# Fitting a minibinder to a dehydratase surface

How does a small protein grip a surface that is part exposed backbone, part charge and part grease? That was the problem posed by our target, a putative bacterial pterin-4-alpha-carbinolamine dehydratase, where a strand edge lay beside an acidic helix and a hydrophobic patch. Every structure and binding effect here came from computation, and none was measured.

Target sequence: MSQLLTDGEIDAALAELPHWHRAGRSLVRTIEAPTFPDAIALVDRVAVVAEEANHHPDIDIRWRKVTFALSTHSAGGITESDPALARRIDEEARHSGP

Starting binder, 82 residues: GRYVELLEMGPDPDDPRLNRARLRFVSPSGEEDYSTIRFEDPALDVELLRRIFRLIYEEVEVERLGPNAYRFRLARPRRRSR

In silico complex, binder last:
């Protein structure tokens, strides 16, 4: 049973996630990879992490730009699972680029 | 086992340059999660999704449920090093 974070809790989480911002009911980050294959490789690595966590982002892939939007659909908003996944995605993003 | 249903796949209704796939993930305990993937290249298809799942699982079976609906049965997770 996931509980929605308050606005204050979301702000606190984002203070530790400088690459992410809130957009409505989601935490969002866009990553531009050096090449299209690198963008796909990033998606591959994030898919592994998401599957392990059983928490899956919405993913928008436009050539070299990948946008991850994190939300807990069953709760209708942002829960603790979302910043947790954001941290895992940040770890994988460090492997994608310079 | 674990399975994932591809509920819908085709042109994104809001951006005709994108394809959109809606996925329902079901854990062995029956927990559900949802995800939408949008991809600018029309190459987003079932084989791309199967390839991605093959990175995670040794067995990936694909069953067609309808014209644009599929179920992926996933078994034998690959071990992570460490």
């Amino acid at each position: 049973m996931s509980q929605l974070l308050t606005d204050g809790e979301i702000d606190a989480a984002l203070a530790e996630l400088p690459h992410w911002h809130r957009a409505g009911r989601s935490l969002v980050r866009t990553i531009e990879a050096p090449t299209f294959p690198d963008a796909i490789a990033l998606v591959d690595r994030v898919a592994v992490v998401a599957e392990e966590a059983n928490h899956h982002p919405d993913i928008d892939i436009r050539w070299r730009k990948v946008t991850f939007a994190l939300s807990t659909h069953s709760a209708g908003g942002i829960t603790e699972s979302d910043p947790a996944l954001a941290r895992r995605i940040d770890e994988e993003a460090r492997h994608s680029g310079p | 086992g674990r399975y994932v249903e591809l509920l819908e796949m085709g042109p994104d209704p809001d951006d005709p340059r994108l394809n959109r796939a809606r996925l329902r993930f079901v854990s062995p305990s029956g927990e559900e999660d949802y995800s939408t993937i949008r991809f600018e290249d029309p190459a987003l298809d079932v084989e791309l999704l199967r390839r991605i799942f093959r990175l995670i699982y040794e067995e990936v079976e694909v069953e067609r449920l309808g014209p644009n609906a599929y179920r992926f049965r996933l078994a034998r997770p690959r071990r992570r090093s460490r």

The binder began with its third strand paired against the target's strand around Ile59 and Ile61, and its helix facing the target's Asp44, Val48 and Glu51. Each round made one mutation in the parent, the best binder so far, and only improvements were carried forward.

## 1. Leu18 to Phe

Leu18 to Phe was expected to weaken binding. Either side chain, on the binder's second strand, rested against the target's Arg62, and the binder's Glu40 even gained a salt bridge to that arginine. The contacts did not explain the loss.

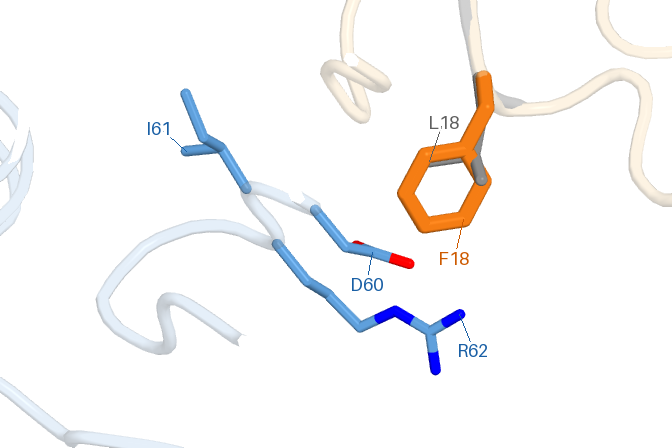
Leu18 to Phe, with the old side chain gray, the new one orange, and the target's Asp60, Ile61 and Arg62 blue. Only one of the repeated predictions is pictured each time, with dashes for its possible hydrogen bonds; the description keeps to bonds found in a majority of the models.

## 2. Asp33 to Ser

Think of Asp33 to Ser as a predicted downgrade to binding. On the third strand, serine preserved aspartate's hydrogen bonding to the backbone and side chain of the target's His56. Perhaps a charged carboxylate suited that histidine better than a neutral hydroxyl did.

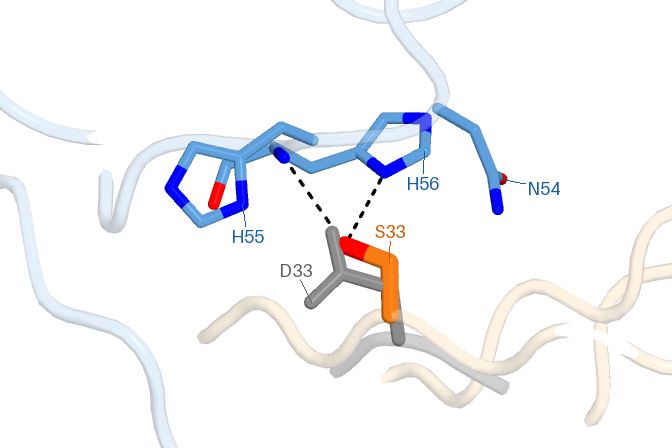
Asp33 to Ser beside the target's Asn54, His55 and His56.

## 3. Ser35 to Leu

For Ser35 to Leu, the forecast was much weaker binding. This third-strand serine had hydrogen-bonded to the backbone of the target's Pro57. With leucine, bulkier and lacking a hydroxyl, the binder could not be placed reliably.

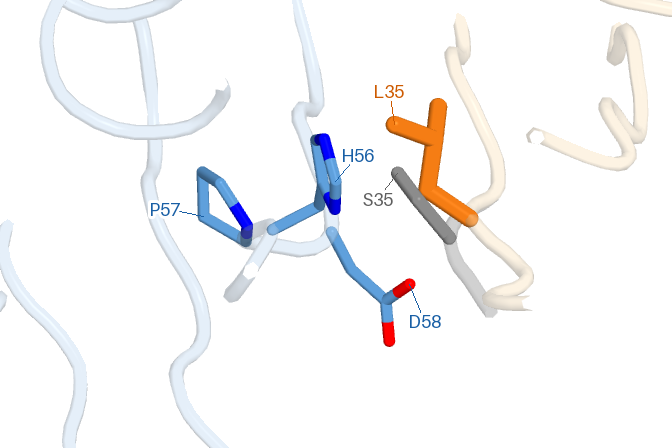
Ser35 to Leu near the target's His56, Pro57 and Asp58.

## 4. Leu74 to Lys

Leu74 to Lys was expected to weaken binding sharply. Leucine, on the fifth strand, had only grazed the target's Glu51, and the mutant's position on the target was uncertain. So faint a contact explained little; the added charge may have disturbed the binder's own packing.

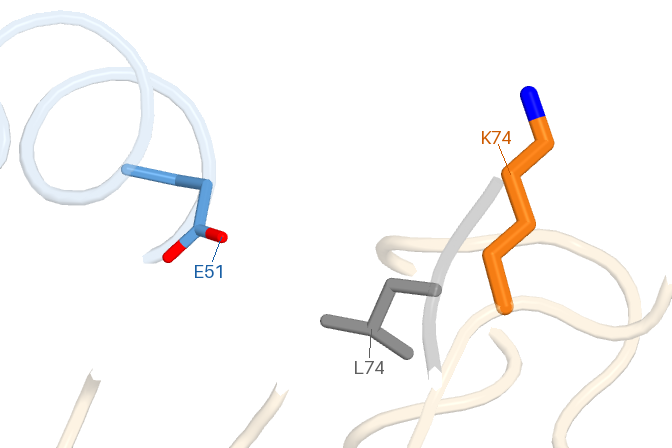
Leu74 to Lys with the target's Glu51.

## 5. Ser35 to Glu

Ser35 to Glu amounted to a major downgrade in predicted binding. No dependable arrangement replaced the one in which serine bonded to the target's Pro57 backbone. With leucine and glutamate faring alike, the likely lesson was that this spot needed something small.

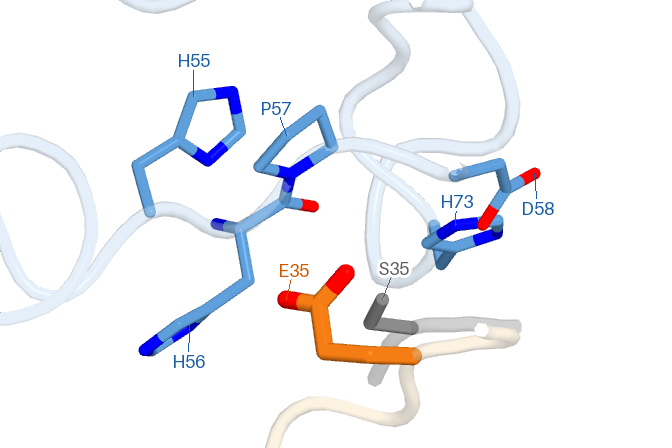
Ser35 to Glu, overlaid on the parent's pose, with the target's His56, Pro57, Asp58 and His73.

## 6. Arg38 to Thr

With Arg38 to Thr, modelled binding worsened. Threonine kept the strand pairing with the target's Ile59 and Ile61 and still touched its Asp60, but the salt bridge to Asp60 vanished, as did that between the binder's Asp15 and the target's Arg62. Those losses apparently outweighed removing a positive charge from beside Arg62.

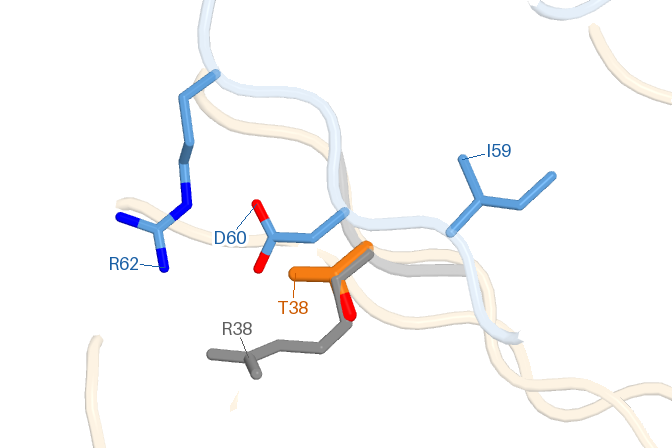
Arg38 to Thr opposite the target's Ile59, Asp60 and Arg62.

## 7. Arg51 to Tyr

Arg51 to Tyr was expected to weaken binding. From the binder's helix, arginine had formed a salt bridge with the target's Asp44. Tyrosine offered that acid no countercharge, a plausible cause, though the mutant's docking was too uncertain to interpret.

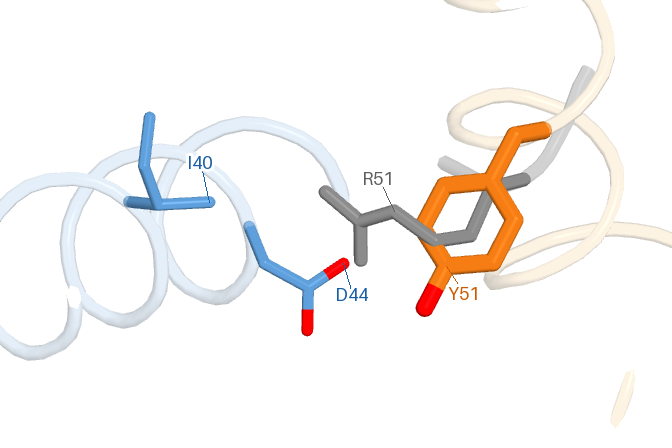
Arg51 to Tyr near the target's Ile40 and Asp44.

## 8. Ile56 to Phe

Think of Ile56 to Phe as a steep downgrade to computed binding. Isoleucine, also on the helix, had nestled against the target's Val48 and Glu51, whereas phenylalanine yielded no trustworthy complex. Both were hydrophobic, so the ring's size or shape was probably the trouble.

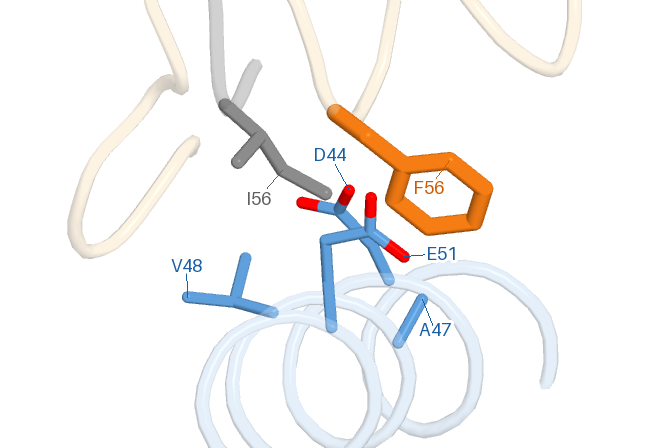
Ile56 to Phe facing the target's Asp44, Ala47, Val48 and Glu51.

## 9. Arg80 to Asn

After Arg80 to Asn, predicted binding held about level, and the parent stayed. This loop arginine had leaned on the target's Glu52 in a salt bridge, but also sat near its Arg88. Asparagine made no lasting contact, so attraction and repulsion may have been given up in similar measure.

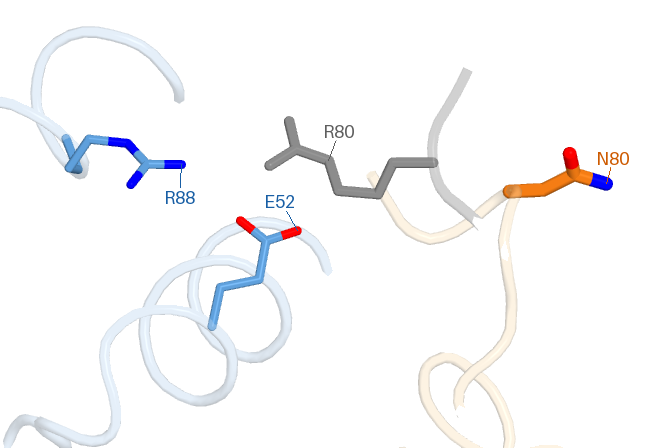
Arg80 to Asn with the target's Glu52 and Arg88.

## 10. Asp33 to Gln

Asp33 to Gln was expected to weaken binding greatly. Where aspartate had hydrogen-bonded to the target's His56, glutamine left the binding geometry unresolved. Like serine it removed the charge, and its extra length may have added a poor fit.

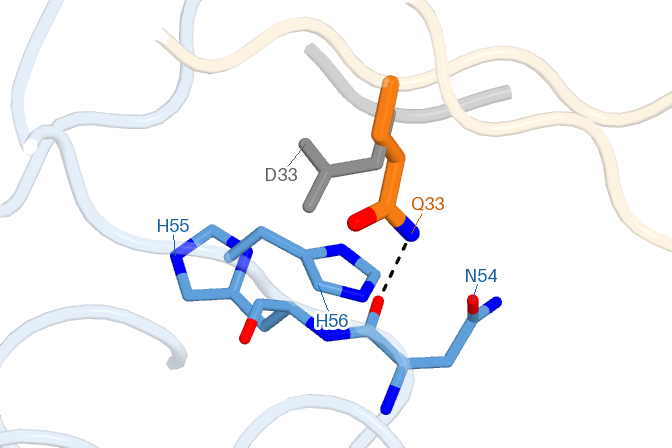
Asp33 to Gln beside the target's Asn54, His55 and His56.

## 11. Tyr57 to Trp

Tyr57 to Trp counted as a large predicted downgrade. Just past the binder's helix, tyrosine had lain against the target's Glu51 and hydrogen-bonded to it. Tryptophan gave no convincing placement, perhaps because its larger ring could not present a donor in the same spot.

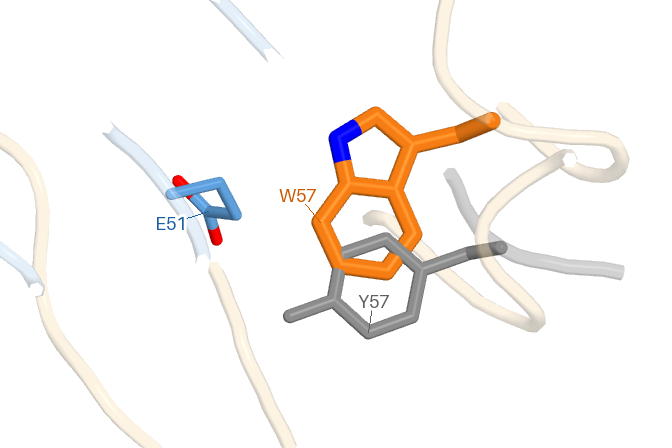
Tyr57 to Trp next to the target's Glu51.

## 12. Phe39 to Met

For Phe39 to Met, the computed consequence was much better binding, and the mutant became the parent. On the third strand, phenylalanine had pressed against the target's Phe36, Ile40 and Ile61; methionine retained Phe36 and Ile61. The contacts alone did not explain the gain, but a flexible chain may have settled into this hydrophobic patch with less strain than a rigid ring.

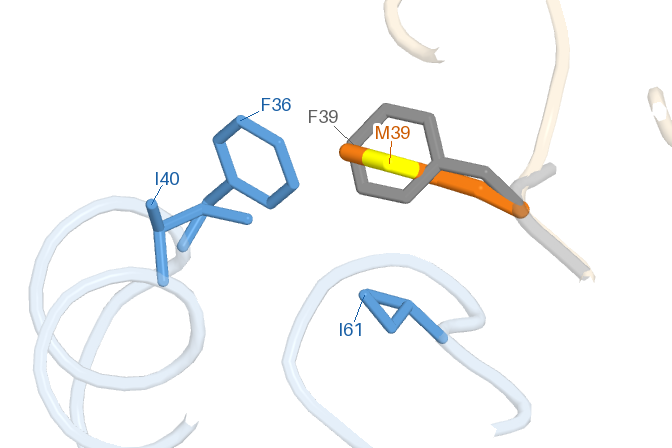
Phe39 to Met among the target's Phe36, Ile40 and Ile61.

## 13. Arg2 to Gln

Arg2 to Gln was expected to weaken binding severely. Near the binder's amino terminus, arginine had made a salt bridge to the target's Glu51 and a hydrogen bond to its Asn54. Glutamine managed only hydrogen bonding to Glu51, suggesting that charge and reach mattered.

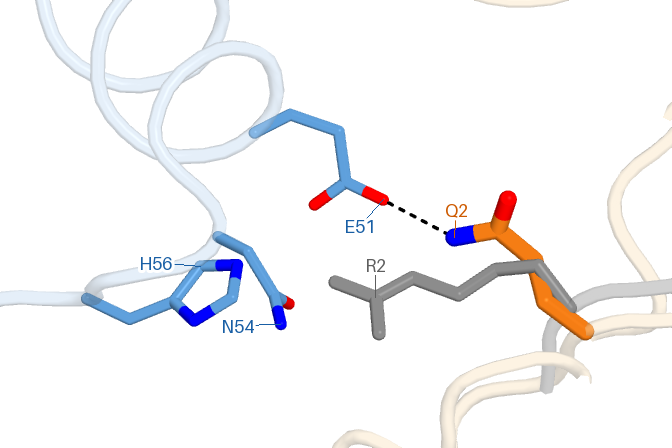
Arg2 to Gln near the target's Glu51, Asn54 and His56.

## 14. Ala43 to Phe

Think of Ala43 to Phe as a predicted upgrade to binding, carried forward alongside Met39. The loop alanine had made no consistent contact, but phenylalanine reached the target's Phe36, and the binder's Met39 now touched the target's Ile40. Burying more hydrophobic surface probably helped. Meanwhile, the target's Arg62 lost its packing with the binder's Leu18 and its closeness to the binder's like-charged Arg17.

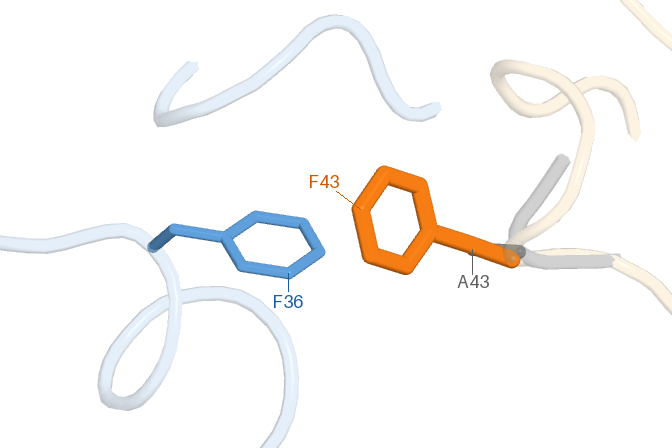
Ala43 to Phe with the target's Phe36.

## 15. Glu40 to Gln

With Glu40 to Gln, modelled binding improved, and this mutation also joined the parent. By this stage the third-strand glutamate only brushed the target's Ile61. Glutamine restored backbone pairing there, lay against the target's Trp63 and hydrogen-bonded to its backbone. A neutral amide, able to donate hydrogen bonds and easier to bury than a carboxylate, plausibly suited this end of the strand.

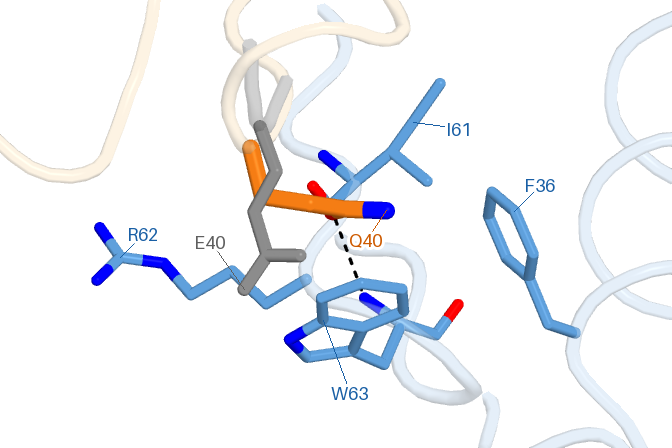
Glu40 to Gln alongside the target's Phe36, Ile61, Arg62 and Trp63.

## 16. Met39 to Trp

Met39 to Trp was expected to weaken binding drastically. Methionine had fitted against the target's Phe36, Ile40 and Ile61, while tryptophan scarcely reached Ile61. The binder's Ile37 gained contact with the target's Ile59, but its Phe43 lost contact with the target's Trp63. Taken with the earlier phenylalanine, this suggested that position 39 had little room for rings.

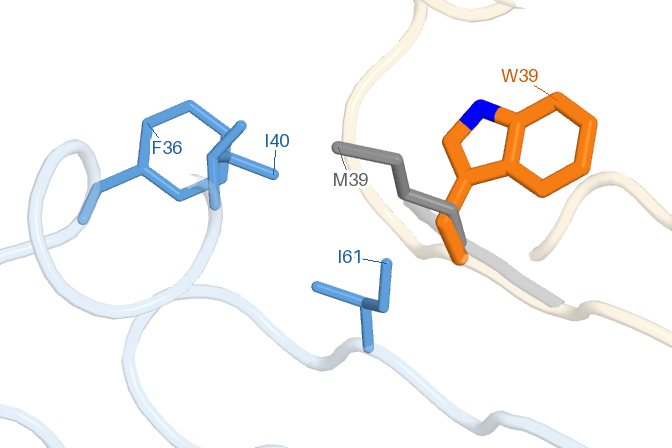
Met39 to Trp with the target's Phe36, Ile40 and Ile61.

## 17. Ile52 to His

Ile52 to His came out as a heavy downgrade to predicted binding. The helix isoleucine had lightly touched the target's Asp44 and Ala47. Histidine hydrogen-bonded to Asp44, but the binder's Arg51 lost its salt bridge to that residue. This looked like a poor trade, even with a new bridge from the binder's Arg80 to the target's Glu92.

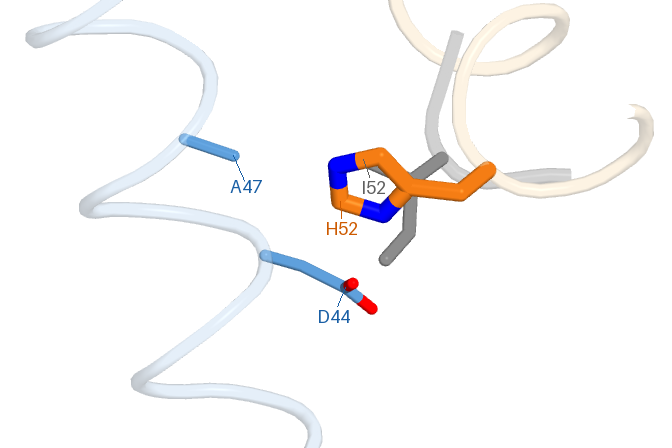
Ile52 to His near the target's Asp44 and Ala47.

## What this target wants from a binder

The best design combined Phe39 to Met, Ala43 to Phe and Glu40 to Gln, and was predicted to bind far better than the start, with a confidently modelled interface.

Final binder: GRYVELLEMGPDPDDPRLNRARLRFVSPSGEEDYSTIRMQDPFLDVELLRRIFRLIYEEVEVERLGPNAYRFRLARPRRRSR

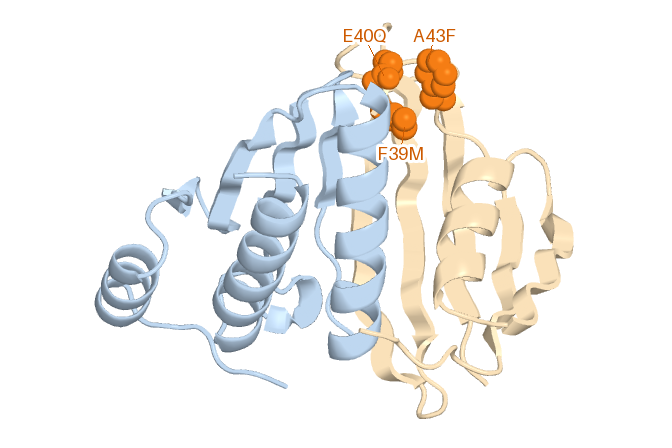
The whole final complex, with the target pale blue, the binder pale orange, and side chains that differ from the start as orange spheres.

The predictions favored a binder strand paired with the target's Ile59 and Ile61. Along it, they preferred a short acid at 33 for the target's His56, a small hydrogen-bond donor at 35 for its Pro57 backbone, and a positive charge at 38 for its Asp60. The gains clustered around the target's Phe36, Ile61 and Trp63, where the binder did best with a flexible hydrophobic chain at 39, a neutral amide at 40 and an aromatic ring at 43.

Against the target's acidic helix, the predictions favored keeping the binder's Arg2 and Arg51 for salt bridges, Ile56 for compact packing and Tyr57 for hydrogen bonding, while Arg80 appeared dispensable. They argued against extra bulk at binder positions 33, 35, 39, 56 and 57, and against assuming that residues with little target contact, such as Ile52 and Leu74, were free to become polar.